Student: The target is a bacterial toxin with this sequence: MSKKYFLTRKAAIDFENIIKYTLEEWGLNQVSIYQNQLKNRLNAIVTFPDLGRKHPKLTTDIYYVSEGKHYIFYRQCDDGIEILRFLHHQMDIIKHISDEL

The starting binder is a nanobody with this sequence: QVQLQESGGGLVQPGGSLTLSCAASGYTISNYKVGWFRQAPGKENEGVAAIRVRDGRTTYADSVKGRFTISRDNAKDTVYLRMNSLKPEDTAIYYCASFNPDPDSDDDRDYWGQGTQVTVSS

This is the structural model for those sequences.
Amino acid sequence: MSKKYFLTRKAAIDFENIIKYTLEEWGLNQVSIYQNQLKNRLNAIVTFPDLGRKHPKLTTDIYYVSEGKHYIFYRQCDDGIEILRFLHHQMDIIKHISDEL
Amino acid sequence: QVQLQESGGGLVQPGGSLTLSCAASGYTISNYKVGWFRQAPGKENEGVAAIRVRDGRTTYADSVKGRFTISRDNAKDTVYLRMNSLKPEDTAIYYCASFNPDPDSDDDRDYWGQGTQVTVSS
């Protein structure tokens, strides 16, 4: 596969915070499990980015999938997908993603 | 209660064929997008084939085009992956997953199966 995923600055921070929180709450073994699950989800959607769903109140070029307690928001670009945010299911999606757009 | 289950994996020689099944229970798969994915030892997960079940539109990874065929049987809530001309590089755990395309649905979860092993070795 020549296509890849790329994290925005905010997405990278989101990912680091998820890892930090998981370590503090659940320990290193759960960090390894959840980190691999998130990365596997990202690699899966690179091949077929239109498998994700659209949010009815976001622009039509933004898709998302879920893994564990988080949504992964992304858009398609020429050489892969751009990961916009990892947002916890309980967060206000519109509020937190509108600044990135 | 809601699950996907893969079956049909096994050991096969290079050049052989195998058909995987992905059966849905607890929901009707016909309104979903379904994909097959695989992960080989030491490698990252990758997409193999996908189908939009409602209209039957298919997409394939370049590495499997012409060798693999994804299909559906809505009466059985099952999606199939027919794999022909198998190569050692196709050795992996194969997973199916379903994705709800309805943007207005309250059910925004993706469902993944447990995986089935395919080994291509002489």

Where do they meet?

Tutor: The site spans a helical stretch of the target from Lys39 to Leu51, a loop from Arg53 to Pro56, and strand residues around Ser66 and Tyr71. The nanobody uses both framework and CDRs, with its Phe37 and Trp112 against the target's Ala44. Numbering runs sequentially along each chain, without an antibody scheme. Every structure and binding effect here is computed, and none is measured in a laboratory.

Each round is compared with the template, the best design so far, and substitutions carry forward only if they improve on it.

Student: What does P103R+S105E+D108E do in CDR3?

Tutor: The modelled interaction gets much weaker. In the template, Pro103 rests on the target's Pro56, Ser105 has no steady partner, and Asp108 hydrogen-bonds to the target's Tyr71 and, through backbone, Arg53. The variant has no reliable pose, so its contacts are unknown and no single substitution can be blamed.

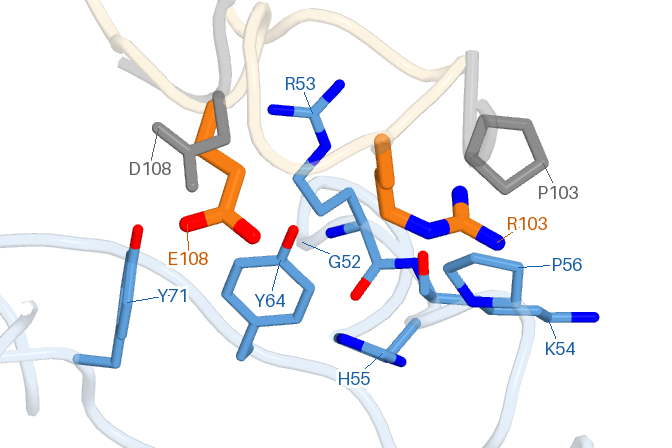
P103R and D108E overlaid on the template's pose near target Arg53, Pro56 and Tyr71, with old side chains gray, new ones orange and target residues blue. The close-ups each come from a single predicted structure, whose polar contacts are dashed; some don't hold up in repeat predictions, and the text doesn't count them.

Student: And D102E+P103R?

Tutor: Again the modelled interaction is far weaker, with placement uncertain. Asp102 only grazes the target's Arg53. Both rounds put arginine at 103, near the target's Arg53 and Lys54, so charge repulsion is plausible, though neither isolates it.

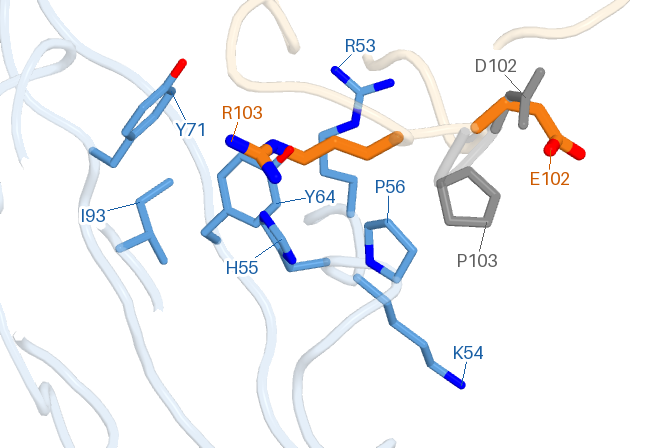
D102E and P103R overlaid on the template's pose near target Arg53, Lys54 and Pro56.

Student: How about A50W+T59R+D108T?

Tutor: The modelled interaction weakens. The binder's Ala50 and Thr59, in CDR2, both touch the target's Phe48, and Ala50 also meets Leu51. Larger residues may crowd that patch, while 108 loses its carboxylate, but no dependable pose emerges to check either idea.

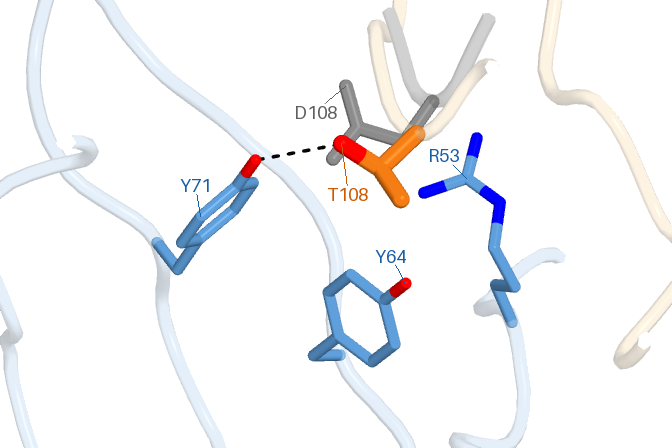
D108T beside target Arg53, Tyr64 and Tyr71.

Student: What about N100D alone?

Tutor: It makes the modelled interaction much weaker and leaves the pose unresolved. Asn100 only brushes the target's Arg53, so the contacts don't explain this. Perhaps another negative charge disturbs an already acidic CDR3.

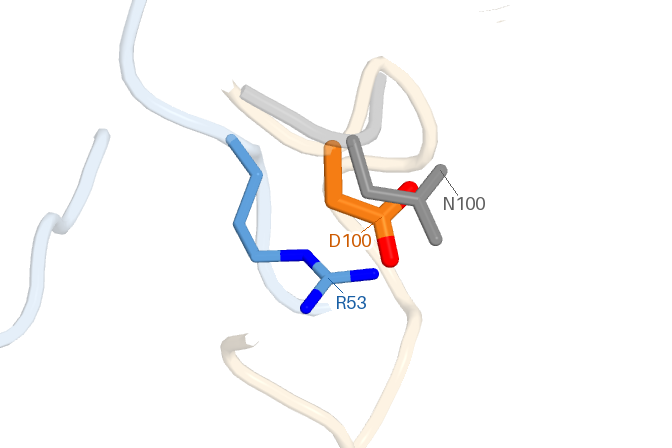
N100D overlaid on the template's pose beside target Arg53.

Student: What happens with T59S+D102G+D108S?

Tutor: A far weaker modelled interaction, without a trustworthy pose. Serine lacks the methyl that Thr59 can offer the target's Phe48, and may not reach Tyr71 as Asp108 does. Glycine could also loosen the loop. Any of these might contribute.

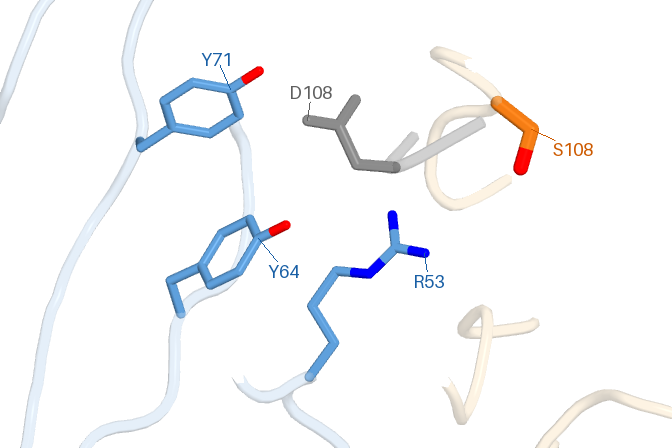
D108S overlaid on the template's pose near target Arg53, Tyr64 and Tyr71.

Student: And D102H+D110N?

Tutor: The modelled interaction weakens sharply, and the binder finds no settled position. Asp110 hydrogen-bonds to the backbone of the target's Ser66. Asparagine is a poorer acceptor, and the pair removes two negative charges near Arg53, which may matter too.

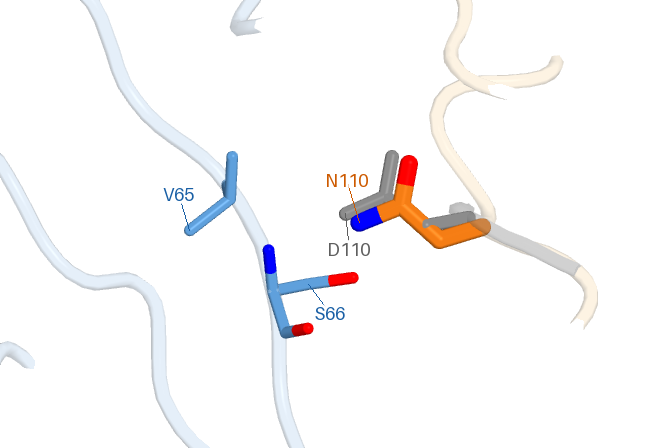
D110N overlaid on the template's pose beside target Val65 and Ser66.

Student: What does F99L+S105D give?

Tutor: A much weaker modelled interaction, with the arrangement in doubt. The binder's Phe99 lies against the target's Leu51. Leucine stays hydrophobic but lacks the broad ring, although the added charge at 105 could also be responsible.

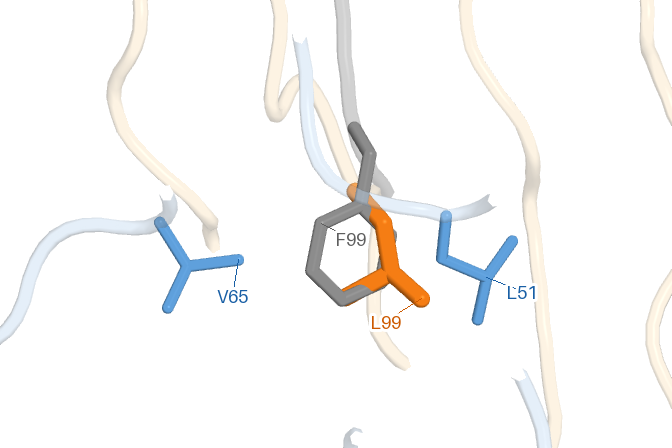
F99L overlaid on the template's pose near target Leu51 and Val65.

Student: And F99R by itself?

Tutor: That is enough to make the modelled interaction far weaker. No credible pose results, but the likely trouble is a positive charge where the ring meets the target's nonpolar Leu51, with Arg53 close by.

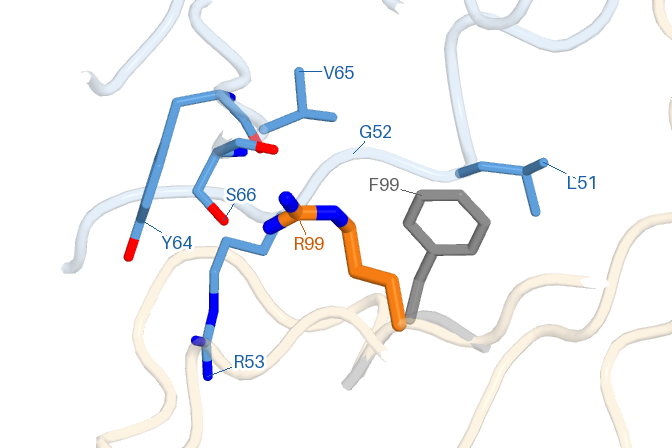
F99R overlaid on the template's pose near target Leu51, Arg53 and Val65.

Student: How does K33R+R54S fare?

Tutor: The modelled interaction gets weaker. Lys33, in CDR1, touches the target's Leu51 and hydrogen-bonds to the backbone of Asp50, while the binder's Arg54 has no lasting contact. Arginine keeps the charge at 33 with a bulkier tip, but the pose is too uncertain to reveal a cause.

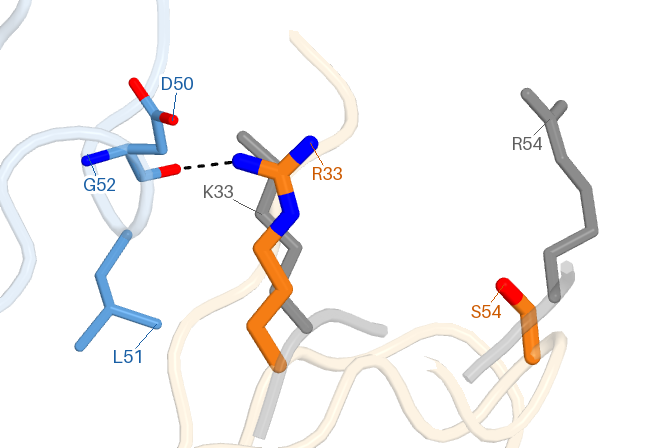
K33R and R54S, shown with target Asp50, Leu51 and Gly52.

Student: What about D110F?

Tutor: The modelled interaction becomes much weaker, with no clear docking position. A phenyl ring cannot accept the hydrogen bond from the target's Ser66 backbone. Since this substitution is alone, it suggests that 110 needs its small acidic group more than added hydrophobic surface.

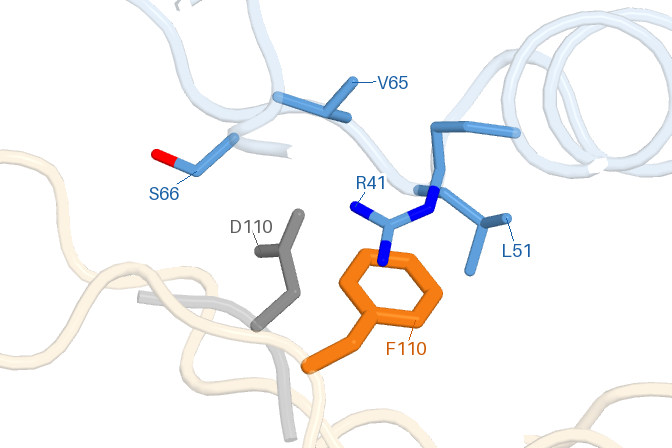
D110F near target Arg41, Val65 and Ser66.

Student: And P103F?

Tutor: The modelled interaction gets stronger, and this becomes the template. Where proline touches only the target's Pro56, phenylalanine covers His55 as well. An aromatic face suits those two rings, which probably explains the gain. Elsewhere, the binder's Phe99 picks up the target's Val65.

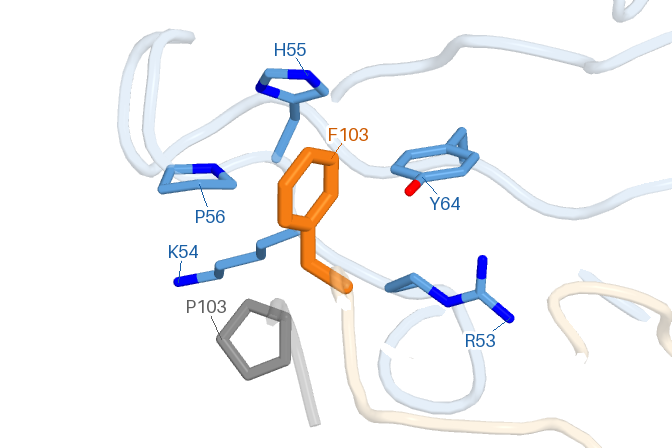
P103F beside the target loop containing His55 and Pro56.

Student: With Phe103 in place, what does F99I+N100D+D110Q do?

Tutor: It leaves the modelled interaction far weaker and the pose undetermined. In this template, Phe99 spans the target's Leu51 and Val65, Asn100 makes a backbone hydrogen bond with Arg53, and Asp110 bonds to Ser66 through backbone and side chain. All could be disturbed, and N100D is already costly alone in the starting design.

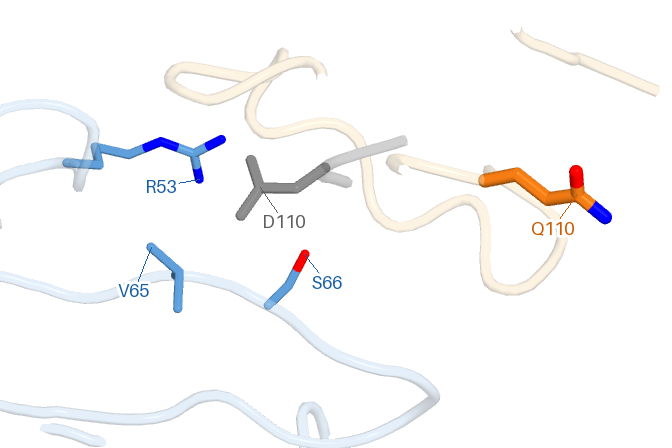
D110Q overlaid on the template's pose near target Arg53, Val65 and Ser66.

Student: What about T59G?

Tutor: The modelled interaction weakens greatly, and no firm pose remains. Glycine removes the side chain that touches the target's Phe48. It may also destabilize the binder's own strand, a setting that suits threonine well.

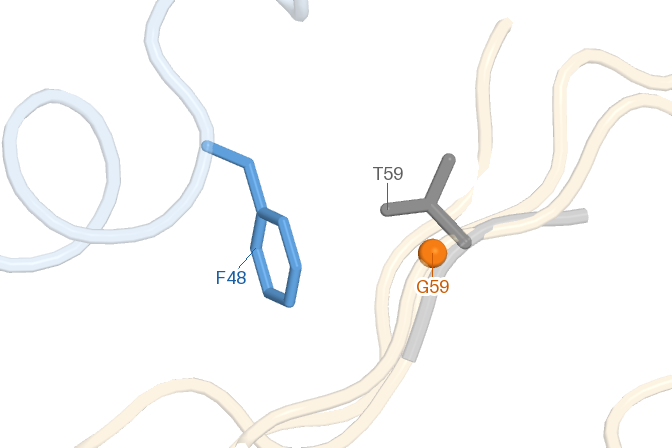
T59G beside target Phe48.

Student: And A50N+D108N?

Tutor: Much weaker is the result for the modelled interaction, again without reliable placement. Asn50 would bring a polar amide to the target's hydrophobic Phe48, and Asn108 neutralizes the group that bonds to Tyr71. Their effects cannot be separated.

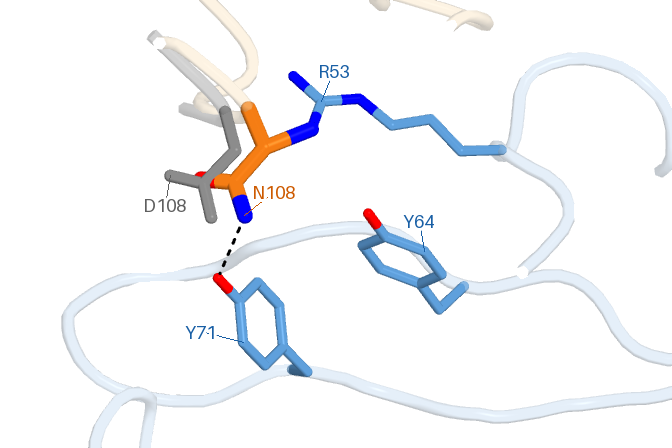
D108N near target Arg53, Tyr64 and Tyr71.

Student: What comes of R52Y+D108V?

Tutor: A stronger modelled interaction, so both substitutions enter the template. The binder's Arg52 has no steady contact, whereas Tyr52 lies over the target's Asp50 and Leu51 and hydrogen-bonds to Asp50. The binder's Arg57 gains a salt bridge to Asp50, and Ala50 regains Leu51. Val108 gives up the hydrogen bonds to Arg53 and Tyr71 and simply leans on Arg53. Tyrosine looks the likelier source of the gain, but it is not tested alone.

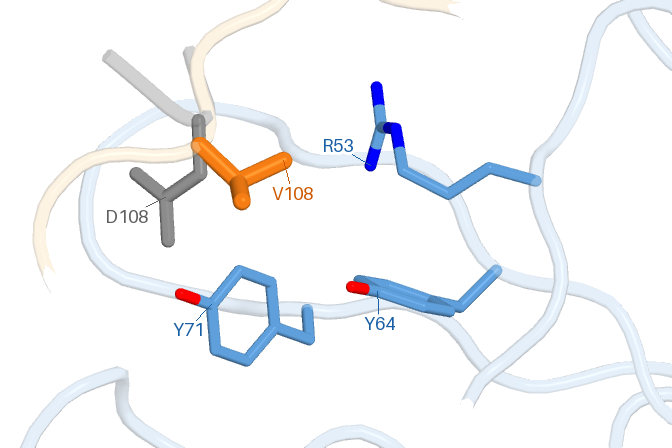
D108V near target Arg53, Tyr64 and Tyr71.

Student: From there, what about T59R+F99V+V108A?

Tutor: The modelled interaction gets much weaker. Arg59 keeps the target's Phe48 and adds a salt bridge to Asp50, and Ala108 makes a backbone hydrogen bond with Arg53. But Phe99 in this template reaches Ile45, Leu51 and Val65, whereas Val99 keeps only Leu51 of those and meets Gly52 and Arg53 instead. The binder's Ala50 also loses Leu51. The lost hydrophobic packing seems to outweigh the new polar contacts.

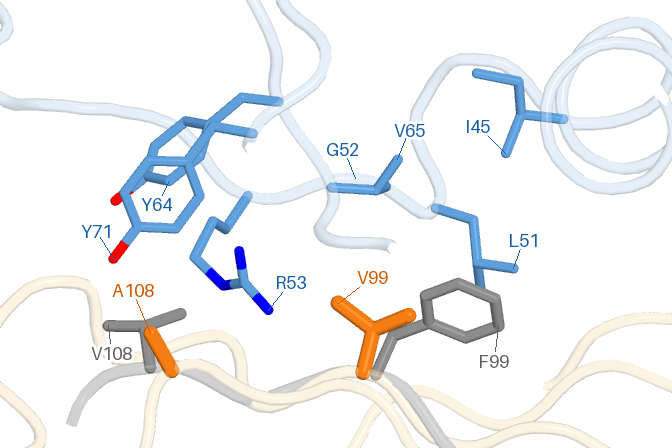
F99V and V108A near target Ile45, Leu51, Arg53 and Val65.

Student: And Y52D+T59D+D102T?

Tutor: The modelled interaction is weaker. Asp52 holds none of tyrosine's contacts and may be repelled by the target's Asp50. Asp59 still touches Phe48, and Thr102 remains marginal. Val108 gains the target's Tyr71, but Ala50 loses Leu51 and Lys33 loses a hydrogen bond to the Gly52 backbone. This fits a useful role for Tyr52 without proving it.

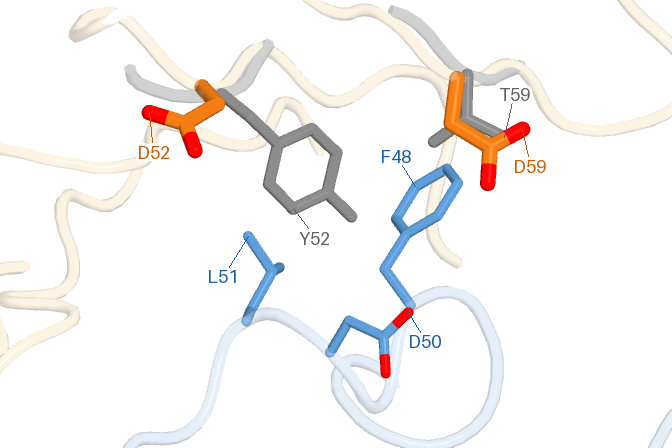
Y52D and T59D near target Phe48, Asp50 and Leu51.

Student: What does F99A do?

Tutor: It weakens the modelled interaction drastically, leaving no convincing pose. A methyl group presumably cannot fill the space among the target's Ile45, Leu51 and Val65. Together with the other replacements here, that points to a need for a large nonpolar ring.

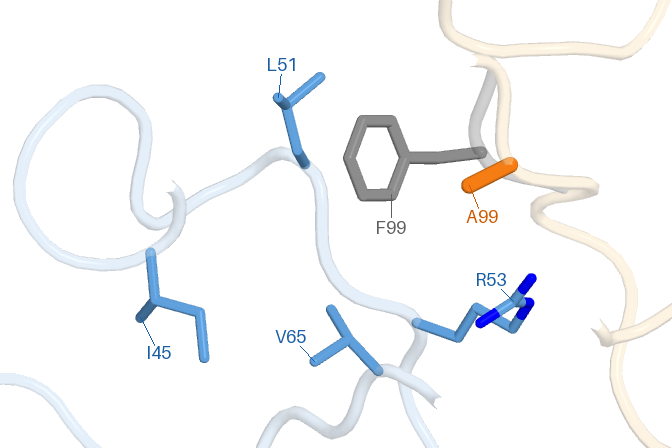
F99A near target Ile45, Leu51 and Val65.

Student: How about K33N+V108D+R109L?

Tutor: The modelled interaction strengthens, and all three join the template. Val108 merely rests on the target's Arg53, while the restored Asp108 forms a salt bridge and backbone hydrogen bond with it, hydrogen-bonds to Tyr64, and sits against Tyr64 and Tyr71. Asn33 gives up lysine's bonds to the target backbone and only skims Asp50 and Leu51. Leu109, like the arginine it replaces, hardly meets Arg53 or Ser66, but removing that positive charge may help. The contacts point to Asp108, though nothing isolates its share.

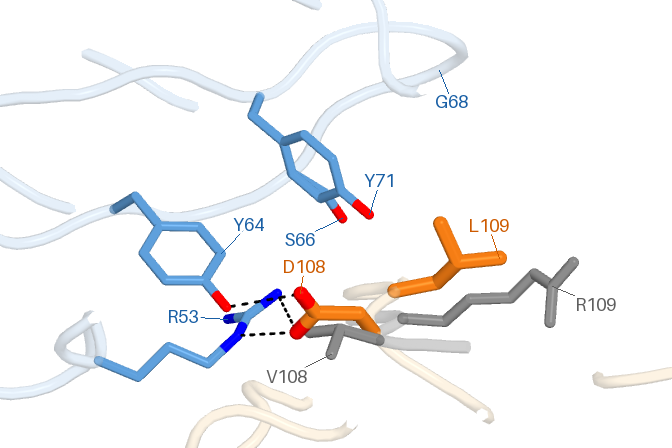
V108D and R109L near target Arg53, Tyr64, Ser66 and Tyr71.

Student: Which design is best overall?

Tutor: That one, which carries K33N+R52Y+P103F+R109L relative to the start. Its modelled interaction is much stronger than the starting design's, and its interface is predicted with confidence. Its sequence is: QVQLQESGGGLVQPGGSLTLSCAASGYTISNYNVGWFRQAPGKENEGVAAIYVRDGRTTYADSVKGRFTISRDNAKDTVYLRMNSLKPEDTAIYYCASFNPDFDSDDDLDYWGQGTQVTVSS

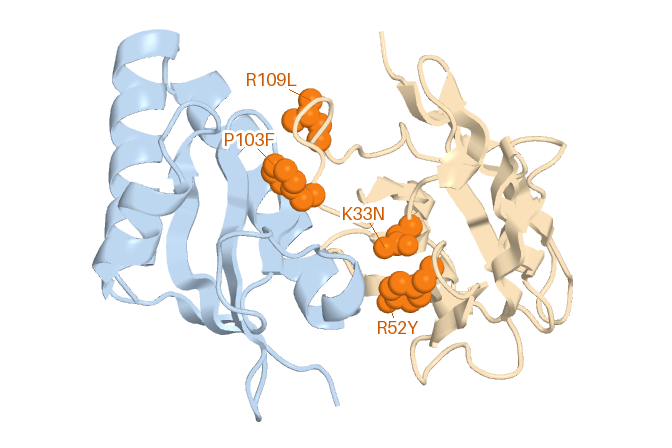
The final complex, with the target pale blue, the binder pale orange and side chains that differ from the start as orange spheres.

Student: So what does this target want from a binder?

Tutor: The predictions favor hydrophobic packing with well-placed charges beside it. They favor Phe99 against the target's Leu51 and Val65, and Phe103 over His55 and Pro56. Around the target's Phe48, they favor compact Ala50 and Thr59, supported by framework Phe37, with Trp112 on the neighbouring helix surface. At the target's Asp50, they favor the binder's Tyr52 for packing and Arg57 for a salt bridge.

On the polar side, the best design pairs the target's Arg53 with both Asp108 and Asp110, which also hydrogen-bond to Tyr64 and Ser66 respectively. Asn33 and Leu109 make little contact, and their individual value is unknown.

The clearest things to avoid, from single substitutions, are a small or positively charged residue at 99, aspartate at 100, glycine at 59 and phenylalanine at 110. Combined substitutions also caution against arginine at 103, bulky or polar residues at 50, and an acid at 52. Whether any of these designs really binds remains for experiment to show.